User: A lysine lies in one of the strands of this site, facing acidic side chains on a 63-residue minibinder. The target is an NTP pyrophosphohydrolase from Bacillales.

Target sequence: MAAKKEISAGGVVFRKQGEQLEIQLITDRYGKTSLAKGKMEPGETIEQTALREIREETGLNGRIIQHVDMIAYTYQHPEYGEVDKEVHYYLVEALDGNLQAQIEEIKGVAWHTPEEAWRLQRQGGYDNNDVILNKALSMLGINV

Starting binder: MALSKEELRELFKRLARENLERYPQLDGEQRIEVLRAYFRVYRRKYREAFGDDNVSLDDLEDN

Structure prediction before any mutation:
């Protein structure tokens, strides 16, 4: 049976507060640091998915700056069998909205300095998001 | 032989746990997605067996 393909998208959301950059991070229901993302819906582009998921999960409208990277892996799903999963991450500038956790899977969402965001990701995030956050920070001119 | 309510719940808890343990790379949102997939099958089987579907996702998680 052919593997089902599944595409998700999300991003590293930043804002400029005067001379300072701030990075959005999520605390998920398991207490781990994470990034907003979710599954592509019919009729969406991958970029539209990223922006919609960021809005739905965290309350912010944003604009795509740049593709950061894609993470691919395979897992077994109880209904579909083997799933080939891709997660596309974008660098996203926050435009407006009120930062707020809006879904059950998310316990909290907050703005952090880049150094604090890196520390939180390293201390309590998912290992494969290390490269995503590091690349996003580098795109913003910050080397950690 | 039909499973009791408790036996069905314990079966699906075990199936979900064993699956998720094989894929430690999944993050929390992905784990919830997989868990919800197991819940949908569990709820359907529960309704077929017992005539209602008064169950919750929490039935499938260990605390």
């Amino acid at each position: 049976m052919a593997a089902k393909k599944e595409i998700s998208a999300g991003g590293v959301v930043f804002r400029k507060q005067g001379e300072q950059l701030e990075i959005q991070l999520i605390t998920d229901r398991y207490g781990k640091t994470s990034l907003a993302k979710g599954k592509m819906e019919p009729g969406e582009t991958i970029e539209q998915t990223a922006l919609r998921e960021i809005r739905e999960e965290t309350g912010l409208n944003g604009r795509i700056i740049q593709h950061v990277d894609m993470i691919a892996y395979t897992y077994q799903h109880p209904e579909y069998g083997e799933v080939d999963k891709e997660v596309h991450y974008y660098l996203v500038e926050a435009l407006d909205g009120n930062l707020q956790a809006q879904i059950e899977e998310i316990k909290g969402v907050a703005w952090h300095t880049p150094e604090e965001a890196w520390r939180l990701q390293r201390q309590g995030g998912y290992d494969n998001n290390d490269v995503i956050l590091n690349k996003a920070l580098s795109m913003l001119g910050i080397n950690v | 032989m039909a499973l009791s309510k408790e036996e069905l719940r314990e079966l699906f808890k075990r199936l979900a746990r064993e699956n998720l343990e094989r894929y430690p790379q999944l993050d929390g949102e992905q784990r919830i997605e997989v868990l919800r997939a197991y819940f949908r099958v569990y709820r359907r089987k529960y309704r077929e067996a017992f005539g209602d579907d008064n169950v919750s996702l929490d039935d499938l998680e260990d605390n």

How are mutations judged?

Expert: Every structure and change in binding here is computed, with nothing measured in the lab. Each step is compared with the working design, the best binder so far.

User: Hypothetically, would Q25E with E33D make binding worse or better?

Expert: Neither, in the prediction, so the starting design stays. Binder loop position 25 rests against target Y73 either way. In helix 2, the shorter D33 keeps the salt bridge to target K39 but gives up the one to K85.

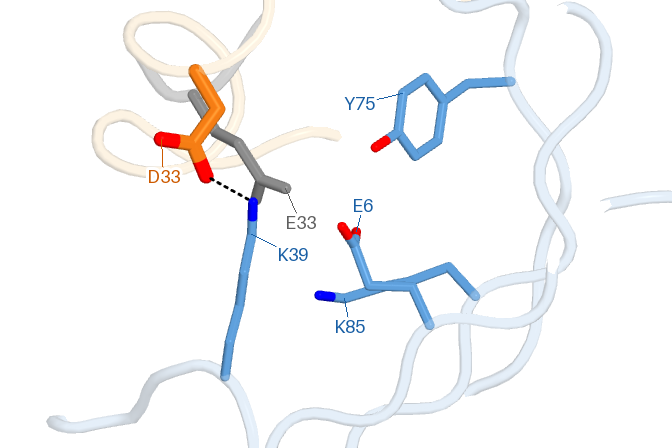
E33D near target K39 and K85, with the old side chain gray, the new one orange and target residues blue. Each close-up shows one of several predicted models, with close polar atoms joined by dashes; the discussion ignores those that don't recur across predictions.

User: Will Q30Y with V41K let the binder engage more strongly?

Expert: No, it is expected to engage about as strongly, and neither is kept. The tyrosine trades target K37 and Y73 for Y75, while the lysine leaves target E79 to hydrogen-bond with the backbone of P78. Gains and losses may cancel.

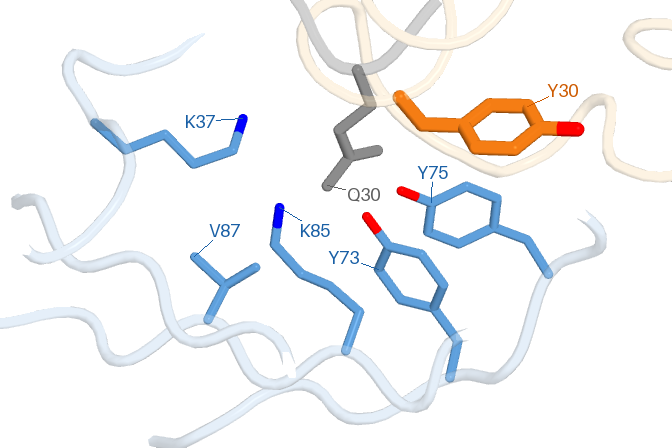
Q30Y among target K37, Y73, Y75 and K85.

User: Is binding lower or higher after E33K with V41N?

Expert: Predicted binding is lower, so both are dropped. Binder E33 pairs with target K39 and K85, and V41 touches E79, but the variant cannot be placed reliably. A lysine facing lysines could be repelled, though neither mutation can be blamed alone.

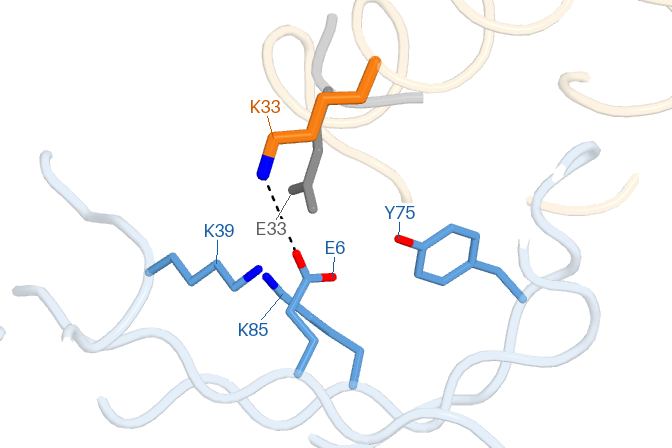
E33K with target E6, K39, Y75 and K85.

User: Relative to the working design, is E61D a tighter or looser binder?

Expert: Neither; modelled affinity is similar, and E61 stays. Either acid in this binder loop forms a salt bridge with target R29 and a hydrogen bond to target Y30.

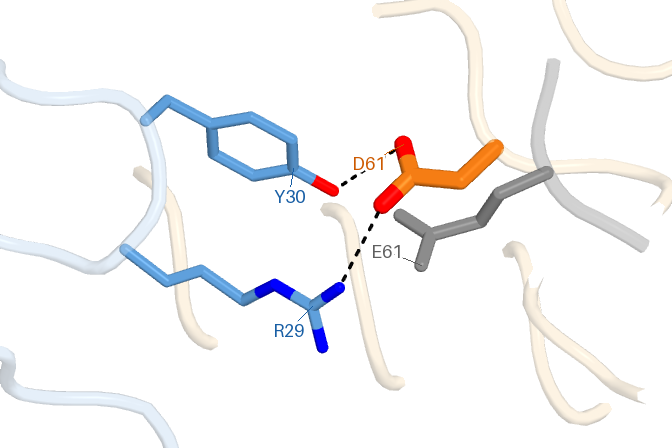
E61D beside target R29 and Y30.

User: Would swapping in E29R improve our hit?

Expert: No, it is predicted to be a lateral change and is not adopted. Binder E29, in helix 2, pairs with target K37 but sits near the like charge of E57. Arginine pairs with E57 instead and hydrogen-bonds to the K37 backbone, apparently an even exchange.

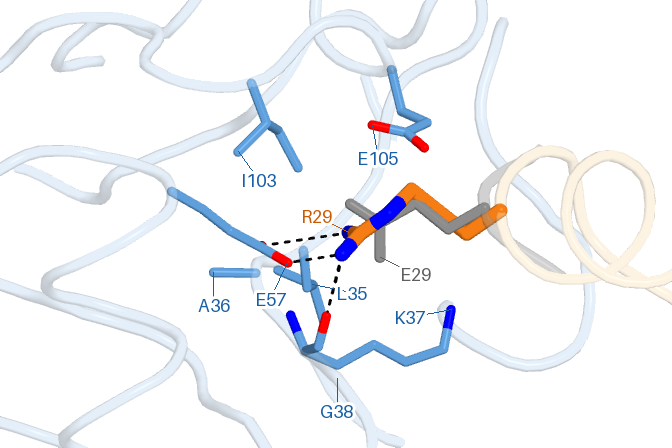
E29R near target K37, E57 and E105.

User: Does E29Q compromise recognition of the target?

Expert: No, computed recognition is unaffected, and E29 remains. The neutral amide loses the salt bridge to target K37, but hydrogen-bonds to E57 and lies against E105. Relief from repulsion may offset the lost attraction.

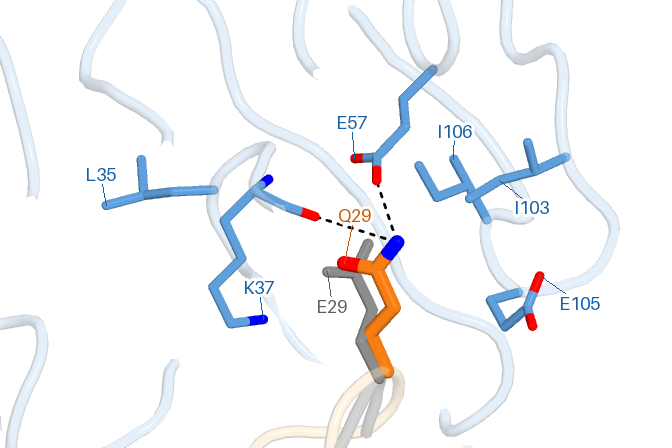
E29Q with target K37, E57 and E105.

User: Would V41I make binding worse or better?

Expert: Far better, by prediction, and I41 enters the working design. This helix 2 side chain moves its contact from target E79 to P78, in the same loop. Isoleucine's extra carbon may fit the nonpolar proline ring well, although so small a contact change hardly explains the size of the gain.

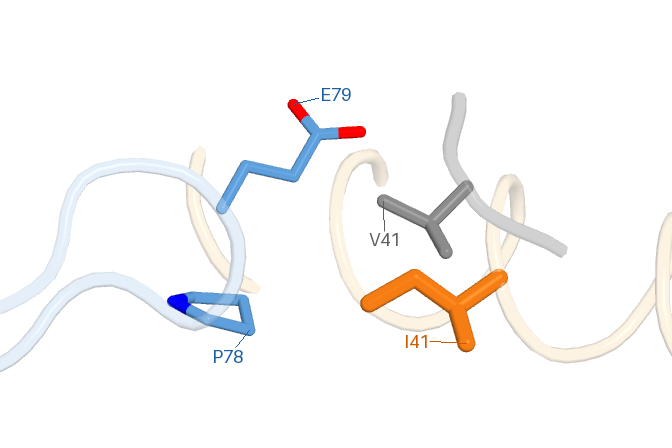
V41I beside target P78 and E79.

User: Will Q25M with E33D let the binder engage more strongly?

Expert: Yes, stronger engagement is predicted, and both carry forward. Methionine stays against target Y73 while losing the hydrogen bond that glutamine now makes to the T74 backbone. Binder D33, like E33, pairs with target K39 near E6. A flexible, nonpolar chain plausibly suits the tyrosine ring, but this step cannot separate the mutations.

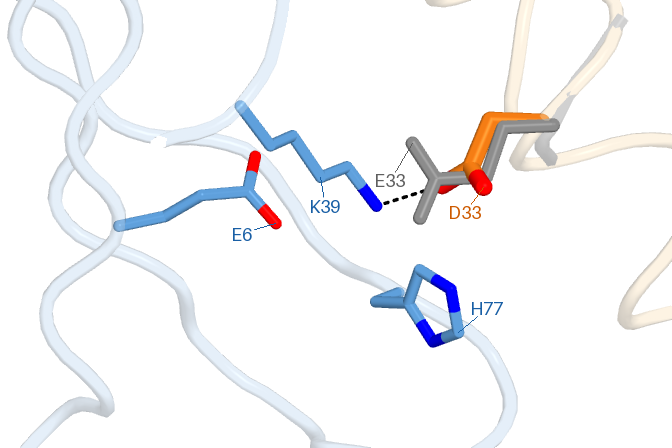
E33D near target E6, K39 and H77.

User: Is binding lower or higher after M25S?

Expert: Much lower in the prediction, so M25 stays. Methionine lies against target Y73, whereas serine only grazes it. The small polar side chain probably lacks the reach to cover the ring.

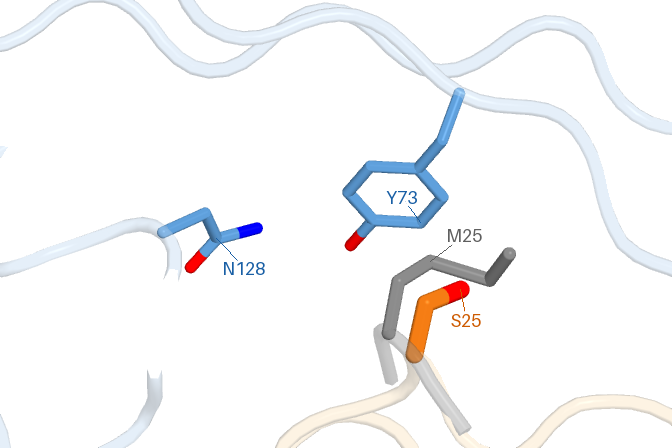
M25S with target Y73 and N128.

User: Is M25F tighter or looser than the working design?

Expert: Looser, as modelled, and it is set aside. Phenylalanine contacts target Y73 just as methionine does, so the contacts leave this unexplained. A rigid ring may fit less comfortably than a flexible chain.

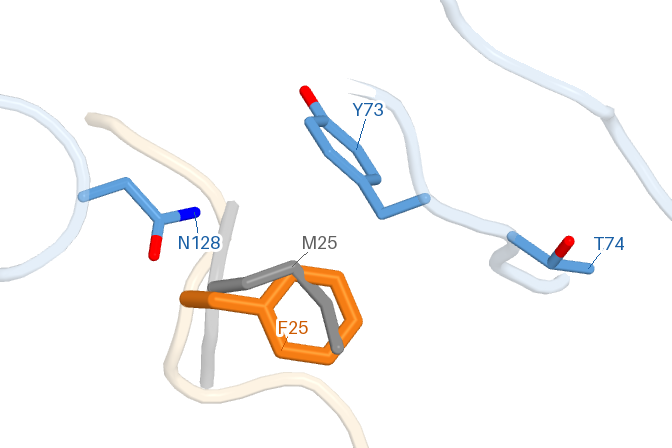
M25F near target Y73, T74 and N128.

User: Would switching to Q30E improve our hit?

Expert: Yes, it is a predicted improvement, and E30 is kept. In the working design, this helix 2 glutamine only brushes target K37, Y73 and K85. Glutamate forms salt bridges with the lysines and a hydrogen bond to Y73, suggesting that negative charge on a similar shape suits these strands. Nearby, binder E29 gains a hydrogen bond to the target K39 backbone, and binder D33 to target H77.

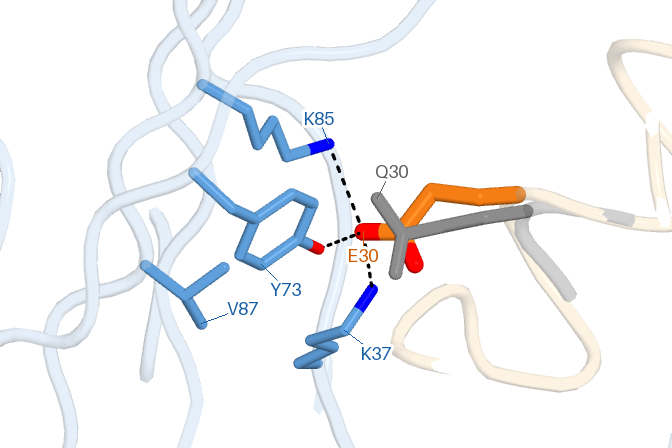
Q30E among target K37, Y73 and K85.

User: Does N19T with E61D compromise recognition?

Expert: No, predicted recognition is about the same, and the pair is not kept. In helix 1, threonine loses asparagine's hydrogen bond to the target Q76 backbone. Binder D61 scarcely reaches target R29, with which E61 forms a salt bridge. Those links may matter little, or be offset by a new hydrogen bond from binder E29 to target S8.

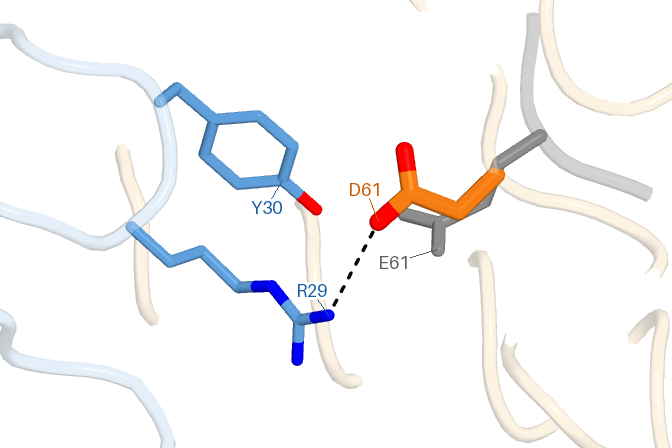
E61D with target R29 and Y30.

User: Hypothetically, would D27L make binding worse or better?

Expert: Far worse, according to the prediction, so D27 stays. This loop aspartate pairs with target K37 and rests on Y126, while leucine finds no lasting contact. The binder shifts, losing hydrogen bonds from its G28 backbone to target D28 and Y126. The aspartate probably helps position the start of helix 2.

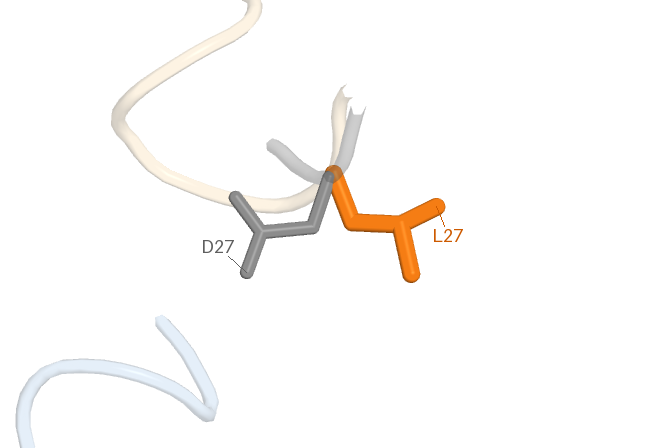
D27L, with the old binder laid onto the new pose.

User: Will E29L let the binder engage more strongly?

Expert: No, computed strength is about the same, and E29 is retained. Leucine gives up the salt bridge to target K37 and the hydrogen bond to the K39 backbone, lying against K37 and E105 instead. Together with the arginine and glutamine results, this suggests a tolerant position.

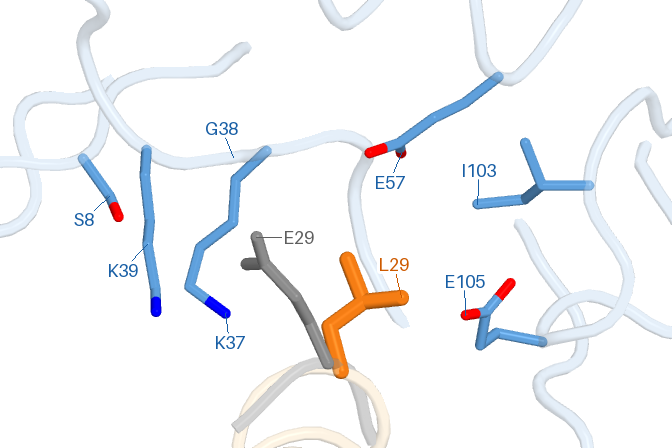
E29L near target K37, K39 and E105.

User: Is binding lower or higher after A16Y, N19T and G28R together?

Expert: Predicted binding is higher, and all three join the working design. In helix 1, position 16 goes from no steady contact to skimming target Y30, and T19 loses the hydrogen bond to the target Q76 backbone.

Binder G28 offers only backbone hydrogen bonds, to target D28 and Y126. Arginine instead forms a salt bridge with target E57, hydrogen-bonds to S34 and the L35 backbone, and lies along E105 and I106. A long, positive side chain in this acidic region is a plausible source of the gain, but G28R is not tested alone.

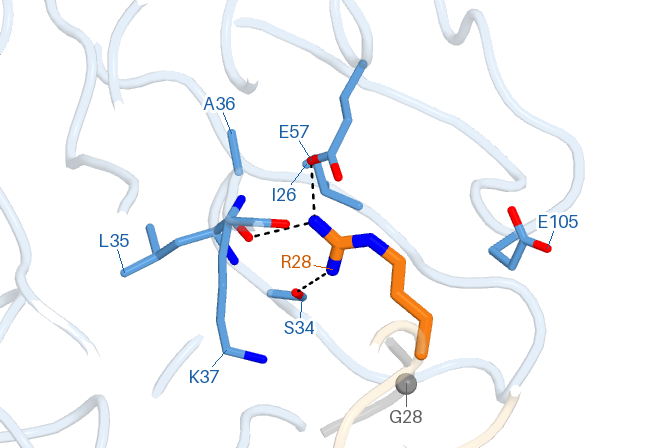
G28R among target S34, L35, E57 and E105.

User: Is E30W tighter or looser than the working design?

Expert: Much looser, as predicted, so E30 stays. Tryptophan keeps contact with target Y75 but forfeits the salt bridges to K37 and K85 and the hydrogen bond to Y73. Since tyrosine is tolerated in place of glutamine earlier, alongside V41K, lost charge may matter more than added bulk.

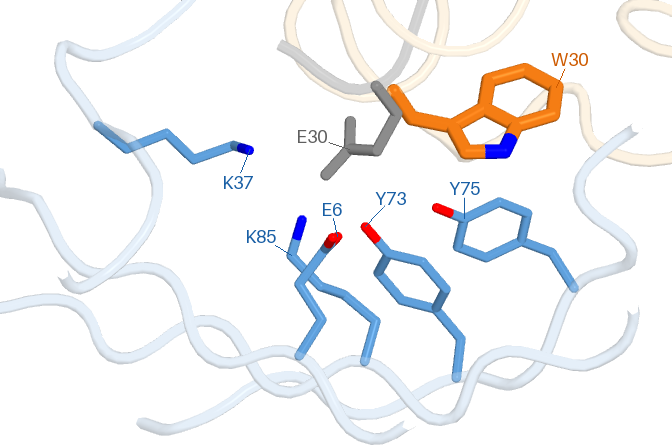
E30W with target K37, Y73, Y75 and K85.

User: Which design is best overall?

Expert: The one carrying A16Y, N19T, Q25M, G28R, Q30E, E33D and V41I. It is predicted to bind far better than the start, with a confidently modelled interface.

Final sequence: MALSKEELRELFKRLYRETLERYPMLDREERIDVLRAYFRIYRRKYREAFGDDNVSLDDLEDN

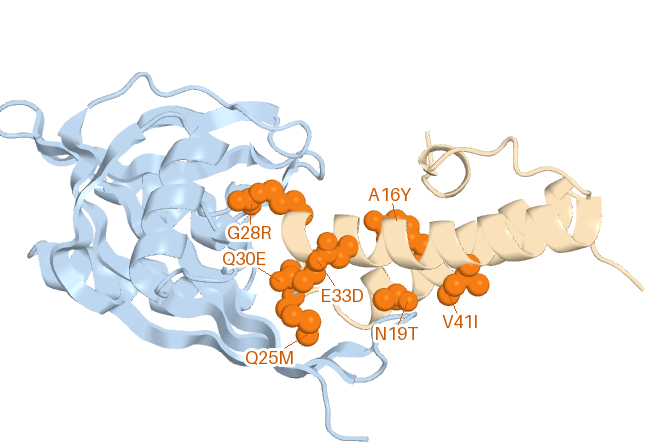
The final complex, with the target pale blue, the binder pale orange and side chains that differ from the start as orange spheres.

User: What does this target want from a binder?

Expert: The predictions favor acids at binder positions 27 and 30, with D27 facing target K37 and E30 reaching K37 and K85. They also favor well-fitted nonpolar side chains: methionine at 25 against target Y73, and isoleucine at 41 against P78. Arginine at 28, toward target E57, and aspartate at 33, toward K39, belong to favorable combinations, though their individual contributions are unknown. Binder Y23 and L26 cover target Y75, and binder R40 pairs with target E79, but these positions are untested.

Binder position 29 accepts varied chemistry, and 61 takes either acid. The predictions argue against serine or phenylalanine at 25, leucine at 27, tryptophan at 30, and lysine at 33 combined with asparagine at 41.